Editing a nanobody against a CYTH domain-containing protein

The target, a CYTH domain-containing protein: MRPFEIKFDFPVASSELKISLNAIAELHHSEPYYRVRDFSLTNGEKNNEHHSVLPDQEIKRIKRNGSYVWVHKDSERESDLSIAIGAGIESRIPKQELNKS

The starting nanobody binder, numbered sequentially rather than by an antibody scheme: QVQLVESGGGSVQAGGSLRLSCAASGYTDNILAMAWFRQAPGKGDERVAVIILGVGKTNYADSVKGRFTISQDNAKNTVYLQMNSLKPEDTALYYCASPGLYDFRGDFANWGQGTQVTVSS

This is the structural model for those sequences.
């Protein structure tokens, strides 16, 4: 239940540029999904008076076709964003613990 | 929804300069990057320049490096394209775009209608 910091990045527009982000992830207390909030640019301008550069995300790890994927909670759609956030969570949470959900 | 509106196009002689603007409105809090594209007559789209907003990192097509500069206005949701040393080959419809919230790698989700740039000999 304890919130934890994640870091992740992903490429932009098939260019050499990447967006690097920090966020806070928290496993929901009763359902198997993460609420991810307080997004900030890792190398960006310090706090442009907004608390978060992206809206809160709700993502979950599900088993699909014999392997695990990270998807948005409501749509169950996989996206570049859900994949990147998922990688950030996996760097903080052991796979054994992720599979218990 | 995000709306993107370009301005600043026009006709100019070779060697001249123009500055294009791209104003974003609507749900703009999620815009992390902006790009300029151009489409010349009878040709496909070319990505001209990209900027990561807030960070200011940029990338340019080889055809415009050293001549074009993408920049942003931190006080406004506006991105600029300063075009110097213009050539007839730069004649095109110029339009801005931003990636969607979820899929940053693929096609851009939001597109402007474009502003025409015509460079005469």
């Amino acid at each position: 239940m304890r919130p934890f910091e994640i870091k992740f990045d992903f490429p932009v527009a098939s260019s050499e540029l990447k967006i690097s982000l920090n966020a806070i992830a928290e496993l929901h207390h009763s359902e198997p999904y993460y609420r991810v909030r307080d997004f900030s640019l890792t190398n960006g301008e310090k706090n442009n008076e907004h608390h978060s550069v992206l809206p809160d995300q709700e993502i979950k790890r599900i088993k699909r076709n014999g392997s695990y994927v990270w998807v948005h909670k409501d749509s169950e759609r996989e996206s570049d964003l859900s994949i990147a956030i998922g990688a950030g969570i996996e760097s903080r949470i052991p796979k054994q613990e992720l599979n218990k959900s | 929804q995000v709306q993107l509106v370009e301005s600043g196009g026009g006709s100019v002689q070779a060697g001249g300069s123009l500055r294009l603007s791209c104003a974003a409105s609507g749900y703009t809090d999620n815009i992390l990057a902006m790009a300029w594209f151009r489409q010349a007559p009878g040709k496909g789209d070319e990505r001209v320049a990209v900027i990561i907003l807030g960070v200011g990192k940029t990338n340019y097509a080889d055809s415009v490096k050293g001549r074009f500069t993408i920049s942003q206005d931190n006080a406004k949701n506006t991105v600029y394209l300063q075009m110097n040393s213009l050539k007839p080959e730069d004649t095109a419809l110029y339009y801005c775009a931003s990636p969607g919230l979820y899929d940053f790698r693929g096609d851009f989700a939001n597109w402007g209608q474009g502003t025409q740039v015509t460079v005469s000999s």

Every structure and binding effect described here was computed, not measured.

The first step changed binder alanine 33 to valine, and predicted affinity stood about level with that of the starting design. In the CDR1 loop, alanine had touched target Val12, and the larger valine also reached target Ile19. The added hydrophobic contact brought no clear gain, so Ala33 stayed.

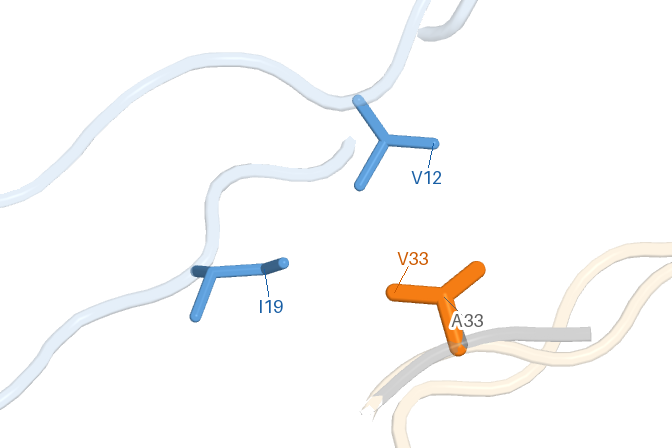
Binder alanine 33 to valine beside target Val12 and Ile19, with the old side chain gray, the new one orange and target residues blue. Throughout, dashed lines are the polar contacts of just the one model drawn; the description keeps to bonds found in a majority of the models.

Step 2 changed aspartate 103 to arginine and phenylalanine 104 to arginine in the binder's CDR3 loop. Predicted affinity improved, making this the running best. Asp103 had placed a negative charge near target Asp80, whereas Arg103 bonded to that residue backbone to backbone. Phe104 had contacted target Phe10 and Ala13; in a shifted pose, Arg104 instead formed salt bridges with target Glu78 and Asp80. A better charge match to this acidic patch probably helped, though neither edit was tested alone.

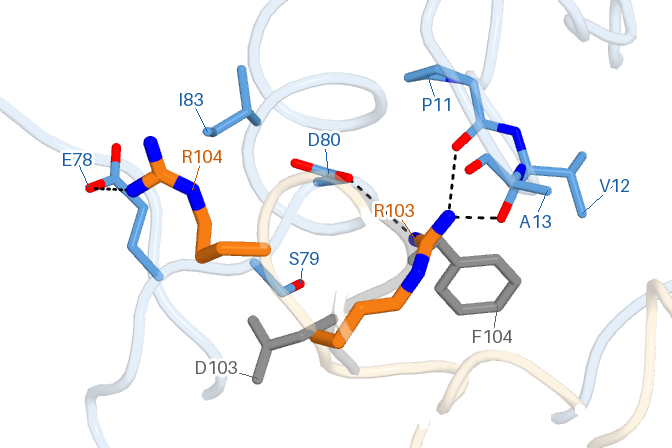
Binder aspartate 103 and phenylalanine 104 to arginine near target Glu78, Ser79 and Asp80, with the old binder laid onto the new pose.

Step 3, binder isoleucine 52 to valine with proline 99 to tyrosine, was predicted to roughly preserve affinity. In CDR2, Val52 kept target Ile19 but traded Leu17 for Val12. In CDR3, Tyr99 covered target Val12 as well as the Ala13 that proline had touched. Lost contacts with target Leu54 and Phe10 may have offset any gain, and neither edit was kept.

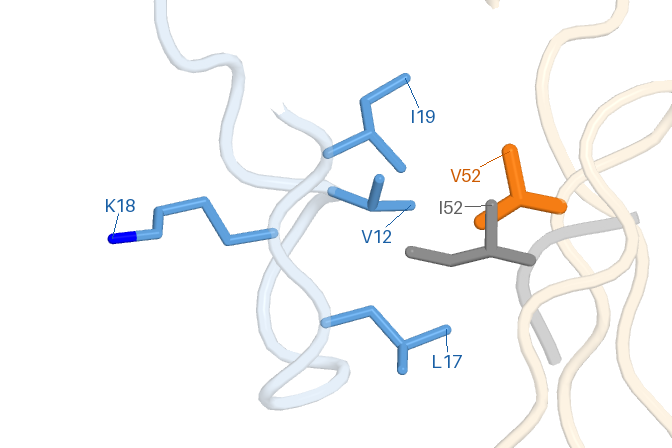
Binder isoleucine 52 to valine beside target Val12, Leu17 and Ile19.

Step 4 changed binder isoleucine 52 to tyrosine and arginine 105 to isoleucine. In the prediction, this variant seemed to bind far less strongly than the running best, and it was dropped. Ile52 had rested against target Leu17 and Ile19, and the backbone of Arg105 had bonded to target Asp80. The variant could not be placed reliably on the target, so crowding by tyrosine is only a guess.

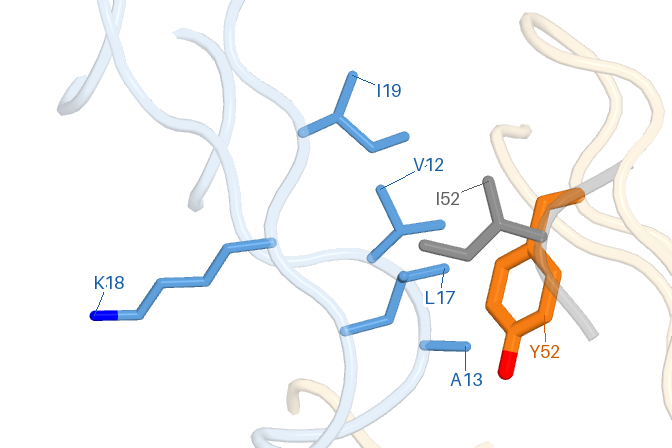
Binder isoleucine 52 to tyrosine, with target Val12, Leu17 and Ile19.

Step 5 changed binder glycine 54 to alanine, proline 99 to tyrosine and leucine 101 to valine. With these present, the binder's hold was predicted to tighten, and all three were carried forward. Ala54 met target Val53, where glycine had no steady partner. Tyr99 spanned target Val12 and Ala13 and hydrogen-bonded to Asp80. The shorter Val101 gave up target Phe10 and Leu54, kept Pro55 and Leu81, and bonded through its backbone to Ser79. The new contacts plausibly outweighed the losses, but no single edit can take the credit.

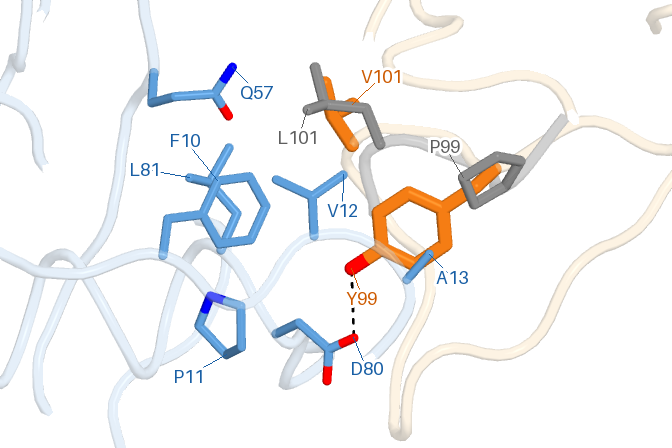
Binder leucine 101 to valine and proline 99 to tyrosine among target Phe10, Val12, Asp80 and Leu81.

After step 6, binder lysine 57 to tryptophan, predicted affinity stood below that of the running best. This CDR2 lysine had hydrogen-bonded to the backbone of target Lys18. Tryptophan lay against target Ile19 and Leu41 instead, and the pose shifted, parting binder Ile52 from target Leu17 and binder Val55 from target Leu41. The bulky ring may have disturbed its neighbours. Lys57 stayed.

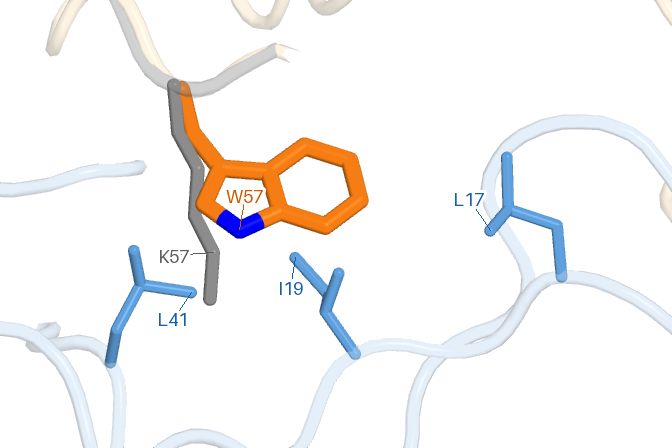
Binder lysine 57 to tryptophan near target Leu17, Ile19 and Leu41, with the old binder laid onto the new pose.

Step 7 changed binder lysine 57 to arginine and glycine 106 to asparagine. Predicted affinity was compromised, and the pair was discarded. Arg57 lost the bond to target Lys18 and only grazed that strand, while Asn106 lost glycine's backbone bond to target Asp80. Glycine may permit a CDR3 shape that asparagine disturbs, although either edit could have been responsible.

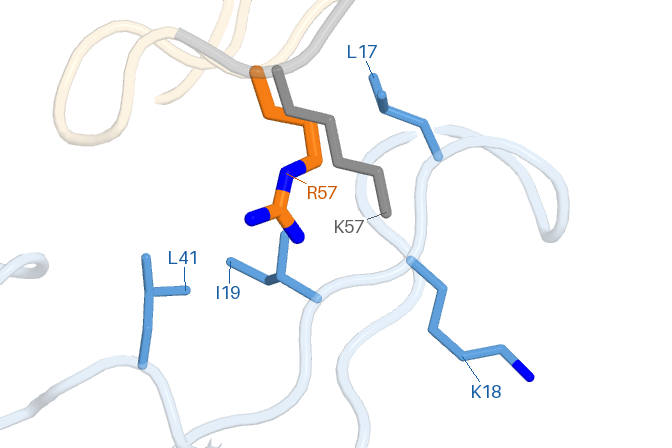
Binder lysine 57 to arginine beside target Leu17, Lys18 and Ile19.

Step 8 combined binder leucine 32 to valine, threonine 58 to valine and valine 101 to alanine. It was computed to lower affinity greatly and was not kept. Val32 retained target Phe10 but exchanged Leu54 for Val12, and position 58 still only brushed target Leu17. Ala101 kept its backbone bond but no longer reached target Pro55 or Leu81, suggesting that the shortened side chains left hydrophobic surface uncovered.

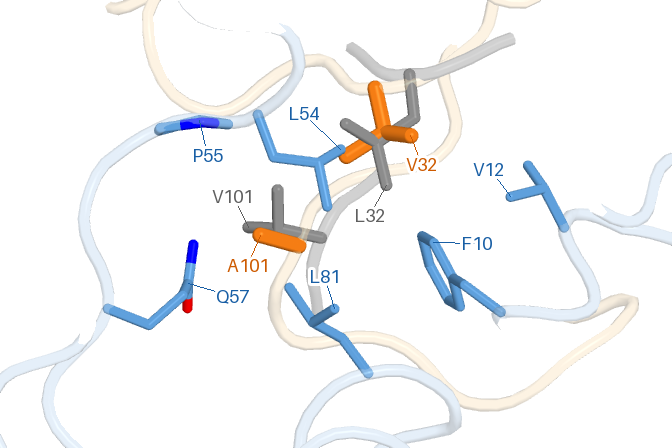
Binder valine 101 to alanine and leucine 32 to valine among target Phe10, Leu54, Pro55 and Leu81.

Step 9 changed binder arginine 104 to histidine, and the modelled variant seemed to bind less strongly than the running best. Histidine still touched target Glu78 but lost the salt bridge to it and the contact with Ser79. Since histidine is shorter and mostly neutral, this lone edit suggested that reach and positive charge mattered here. Arg104 stayed.

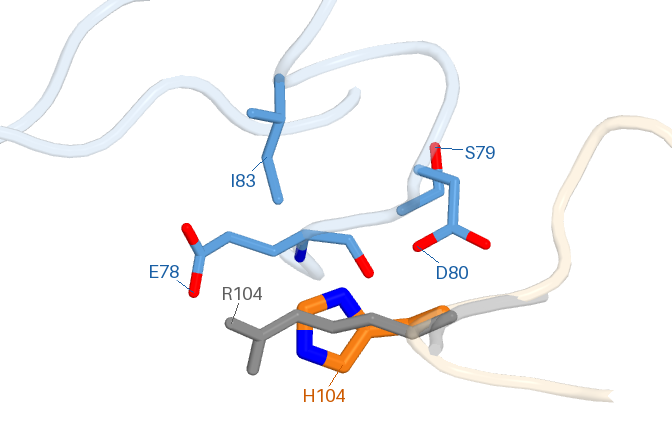
Binder arginine 104 to histidine beside target Glu78, Ser79 and Asp80.

With step 10, binder isoleucine 52 to serine and phenylalanine 108 to leucine, the hold was predicted to loosen sharply. Ile52 had nestled against target Val12 and Leu17, whereas the small, polar serine scarcely reached Leu17. Leu108 lost phenylalanine's contact with target Ala13, and binder Tyr99 lost its bond to target Asp80. Reduced hydrophobic burial was a likely cause, and both edits were dropped.

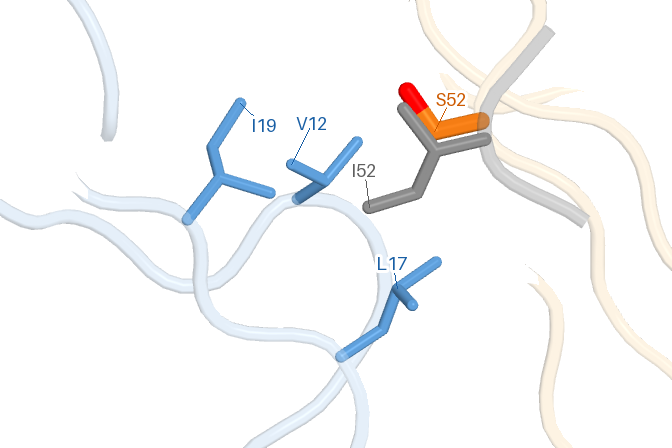
Binder isoleucine 52 to serine beside target Val12, Leu17 and Ile19.

After step 11, binder arginine 103 to serine, predicted affinity stood above that of the running best, and serine was carried forward. Both residues made the same backbone-to-backbone hydrogen bond with target Asp80, so the contacts did not explain the gain. A small polar side chain may simply suit a position that binds through its main chain.

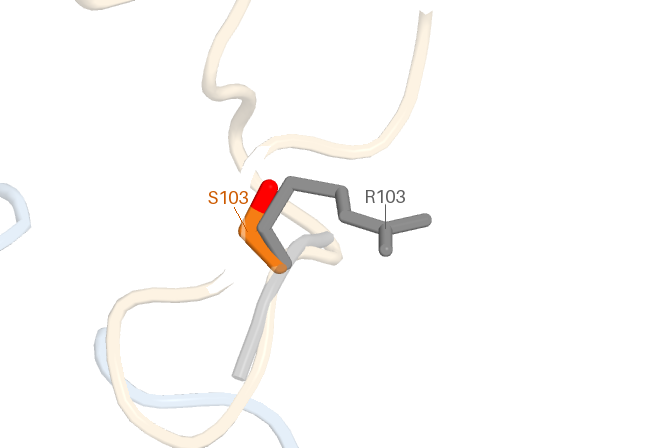
Binder arginine 103 to serine, with no target residue near enough to draw.

Step 12 changed binder lysine 57 to serine and aspartate 107 to glutamate. Predicted affinity was essentially unaltered, and the running best stood. Ser57 gave up target Leu17 and the bond to Lys18, while neither residue at 107 had a steady partner. Lysine's contacts therefore looked dispensable, and the earlier setbacks involving position 57 may have owed more to bulk or to the accompanying edit.

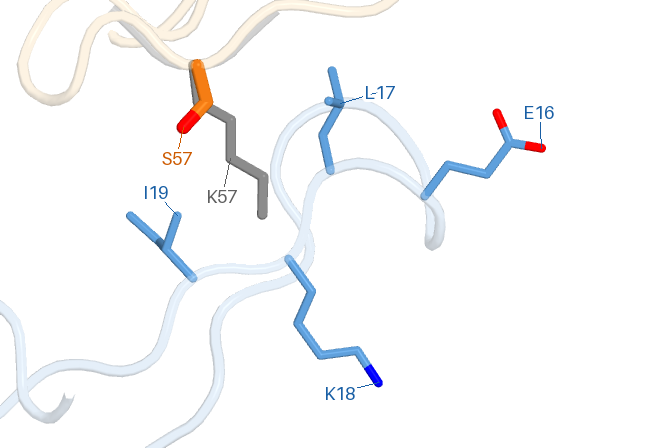
Binder lysine 57 to serine beside target Leu17 and Lys18.

Step 13, binder isoleucine 52 to leucine with serine 103 to isoleucine, was predicted to lower affinity and was set aside. Leu52 kept target Val12 but lost Leu17, while Ile103 preserved the backbone bond to target Asp80. Altered branching at 52, a hydrophobic group at 103, or both could have been responsible.

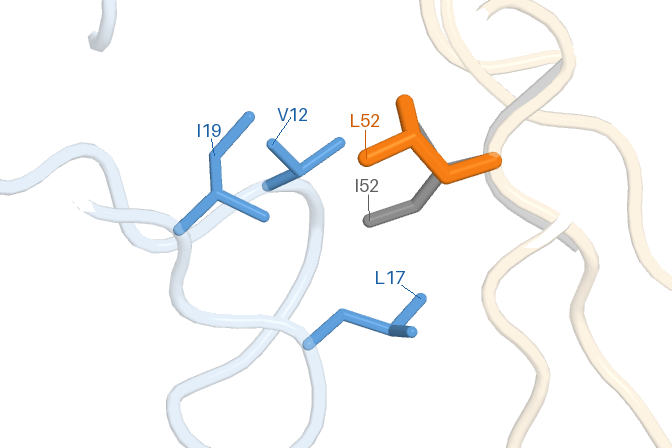
Binder isoleucine 52 to leucine beside target Val12, Leu17 and Ile19.

Step 14 changed binder asparagine 59 to threonine, tyrosine 99 to phenylalanine and phenylalanine 108 to tryptophan. As modelled, it seemed to bind less strongly than the running best and was not adopted. Positions 59 and 108 still met target Leu17 and Ala13, respectively. Phe99, lacking a hydroxyl, lost the hydrogen bond to target Asp80 and also the contact with Phe10, making it a plausible but unproven cause.

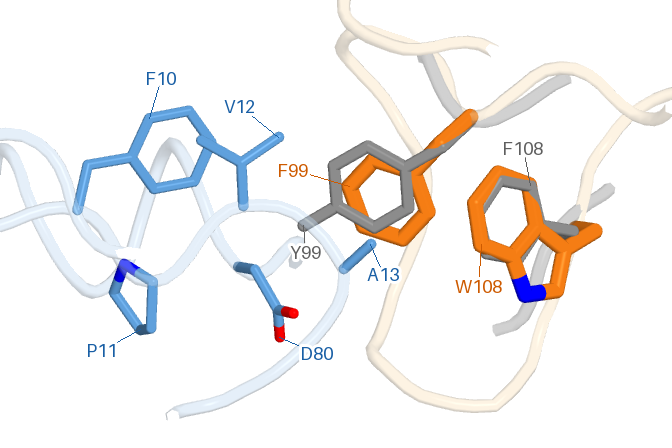
Binder tyrosine 99 to phenylalanine and phenylalanine 108 to tryptophan near target Phe10, Ala13 and Asp80.

With step 15, binder asparagine 59 to glutamine and serine 103 to tyrosine, the hold was expected to loosen greatly, and neither edit was kept. Gln59 left target Leu17 to hydrogen-bond with Glu16. Tyr103 retained the backbone bond to target Asp80, but contacts with target Leu54 and Pro55 disappeared elsewhere, perhaps because the larger residues altered how the loops sat.

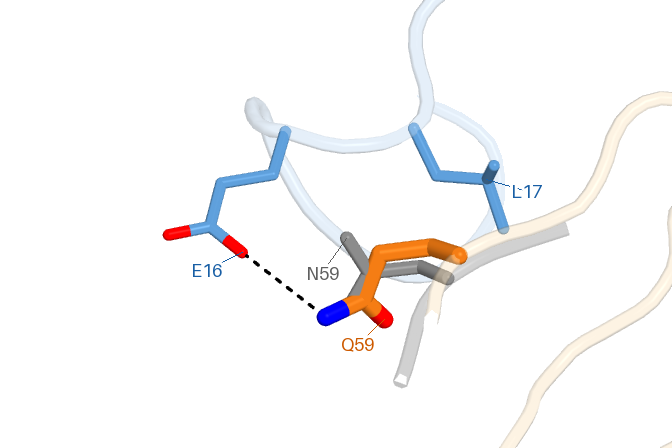
Binder asparagine 59 to glutamine beside target Glu16 and Leu17.

After step 16, binder threonine 58 to methionine, computed affinity stood about level with that of the running best. Both residues merely skimmed target Leu17, suggesting that this CDR2 side chain contributed little. Thr58 stayed.

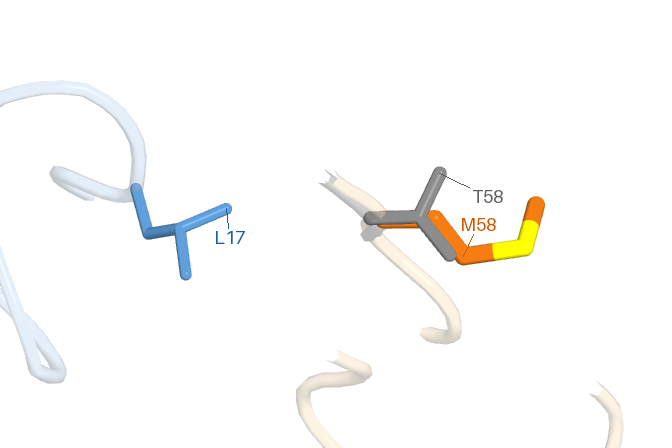
Binder threonine 58 to methionine near target Leu17.

Step 17 changed binder serine 103 to leucine, and predicted affinity was severely compromised, so serine stayed. The backbone bond to target Asp80 persisted, leaving the loss unexplained by contacts. Leucine may have added hydrophobic bulk with nowhere to bury it, which would also fit the variants carrying isoleucine or tyrosine here.

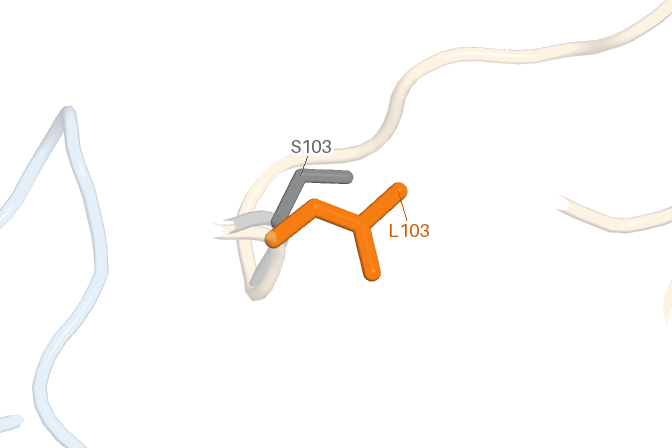
Binder serine 103 to leucine, with no target residue near enough to draw.

The overall best design came from step 11 and carried Ala54, Tyr99, Val101, Ser103 and Arg104. It was predicted to bind far better than the starting nanobody, with a confidently modelled interface.

Its sequence: QVQLVESGGGSVQAGGSLRLSCAASGYTDNILAMAWFRQAPGKGDERVAVIILAVGKTNYADSVKGRFTISQDNAKNTVYLQMNSLKPEDTALYYCASYGVYSRRGDFANWGQGTQVTVSS

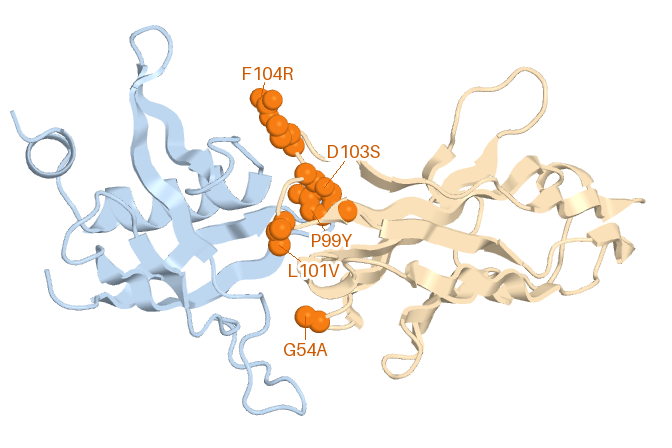
The whole final complex, with the target pale blue, the binder pale orange and side chains that differ from the start as orange spheres.

Against this target, the predictions favored a CDR3 fitted to the acidic patch: binder Arg104 paired with target Glu78, while binder Tyr99 and the backbones of Ser103, Arg105 and Gly106 hydrogen-bonded to target Asp80. Single edits supported a long, positive side chain at 104 and a small, polar one at 103.

They also favored closely sized hydrophobic contacts, although this evidence came from combined edits. Binder Leu32 covered target Phe10 and Leu54, binder Ile52 covered target Val12 and Leu17, and binder Val101 covered target Pro55 and Leu81. Binder Ala54 and Phe108 met target Val53 and Ala13, respectively. The predictions argued against bulky hydrophobic residues at binder positions 57 and 103 and, less directly, against serine or tyrosine at 52, alanine at 101, or removing the hydroxyl at 99.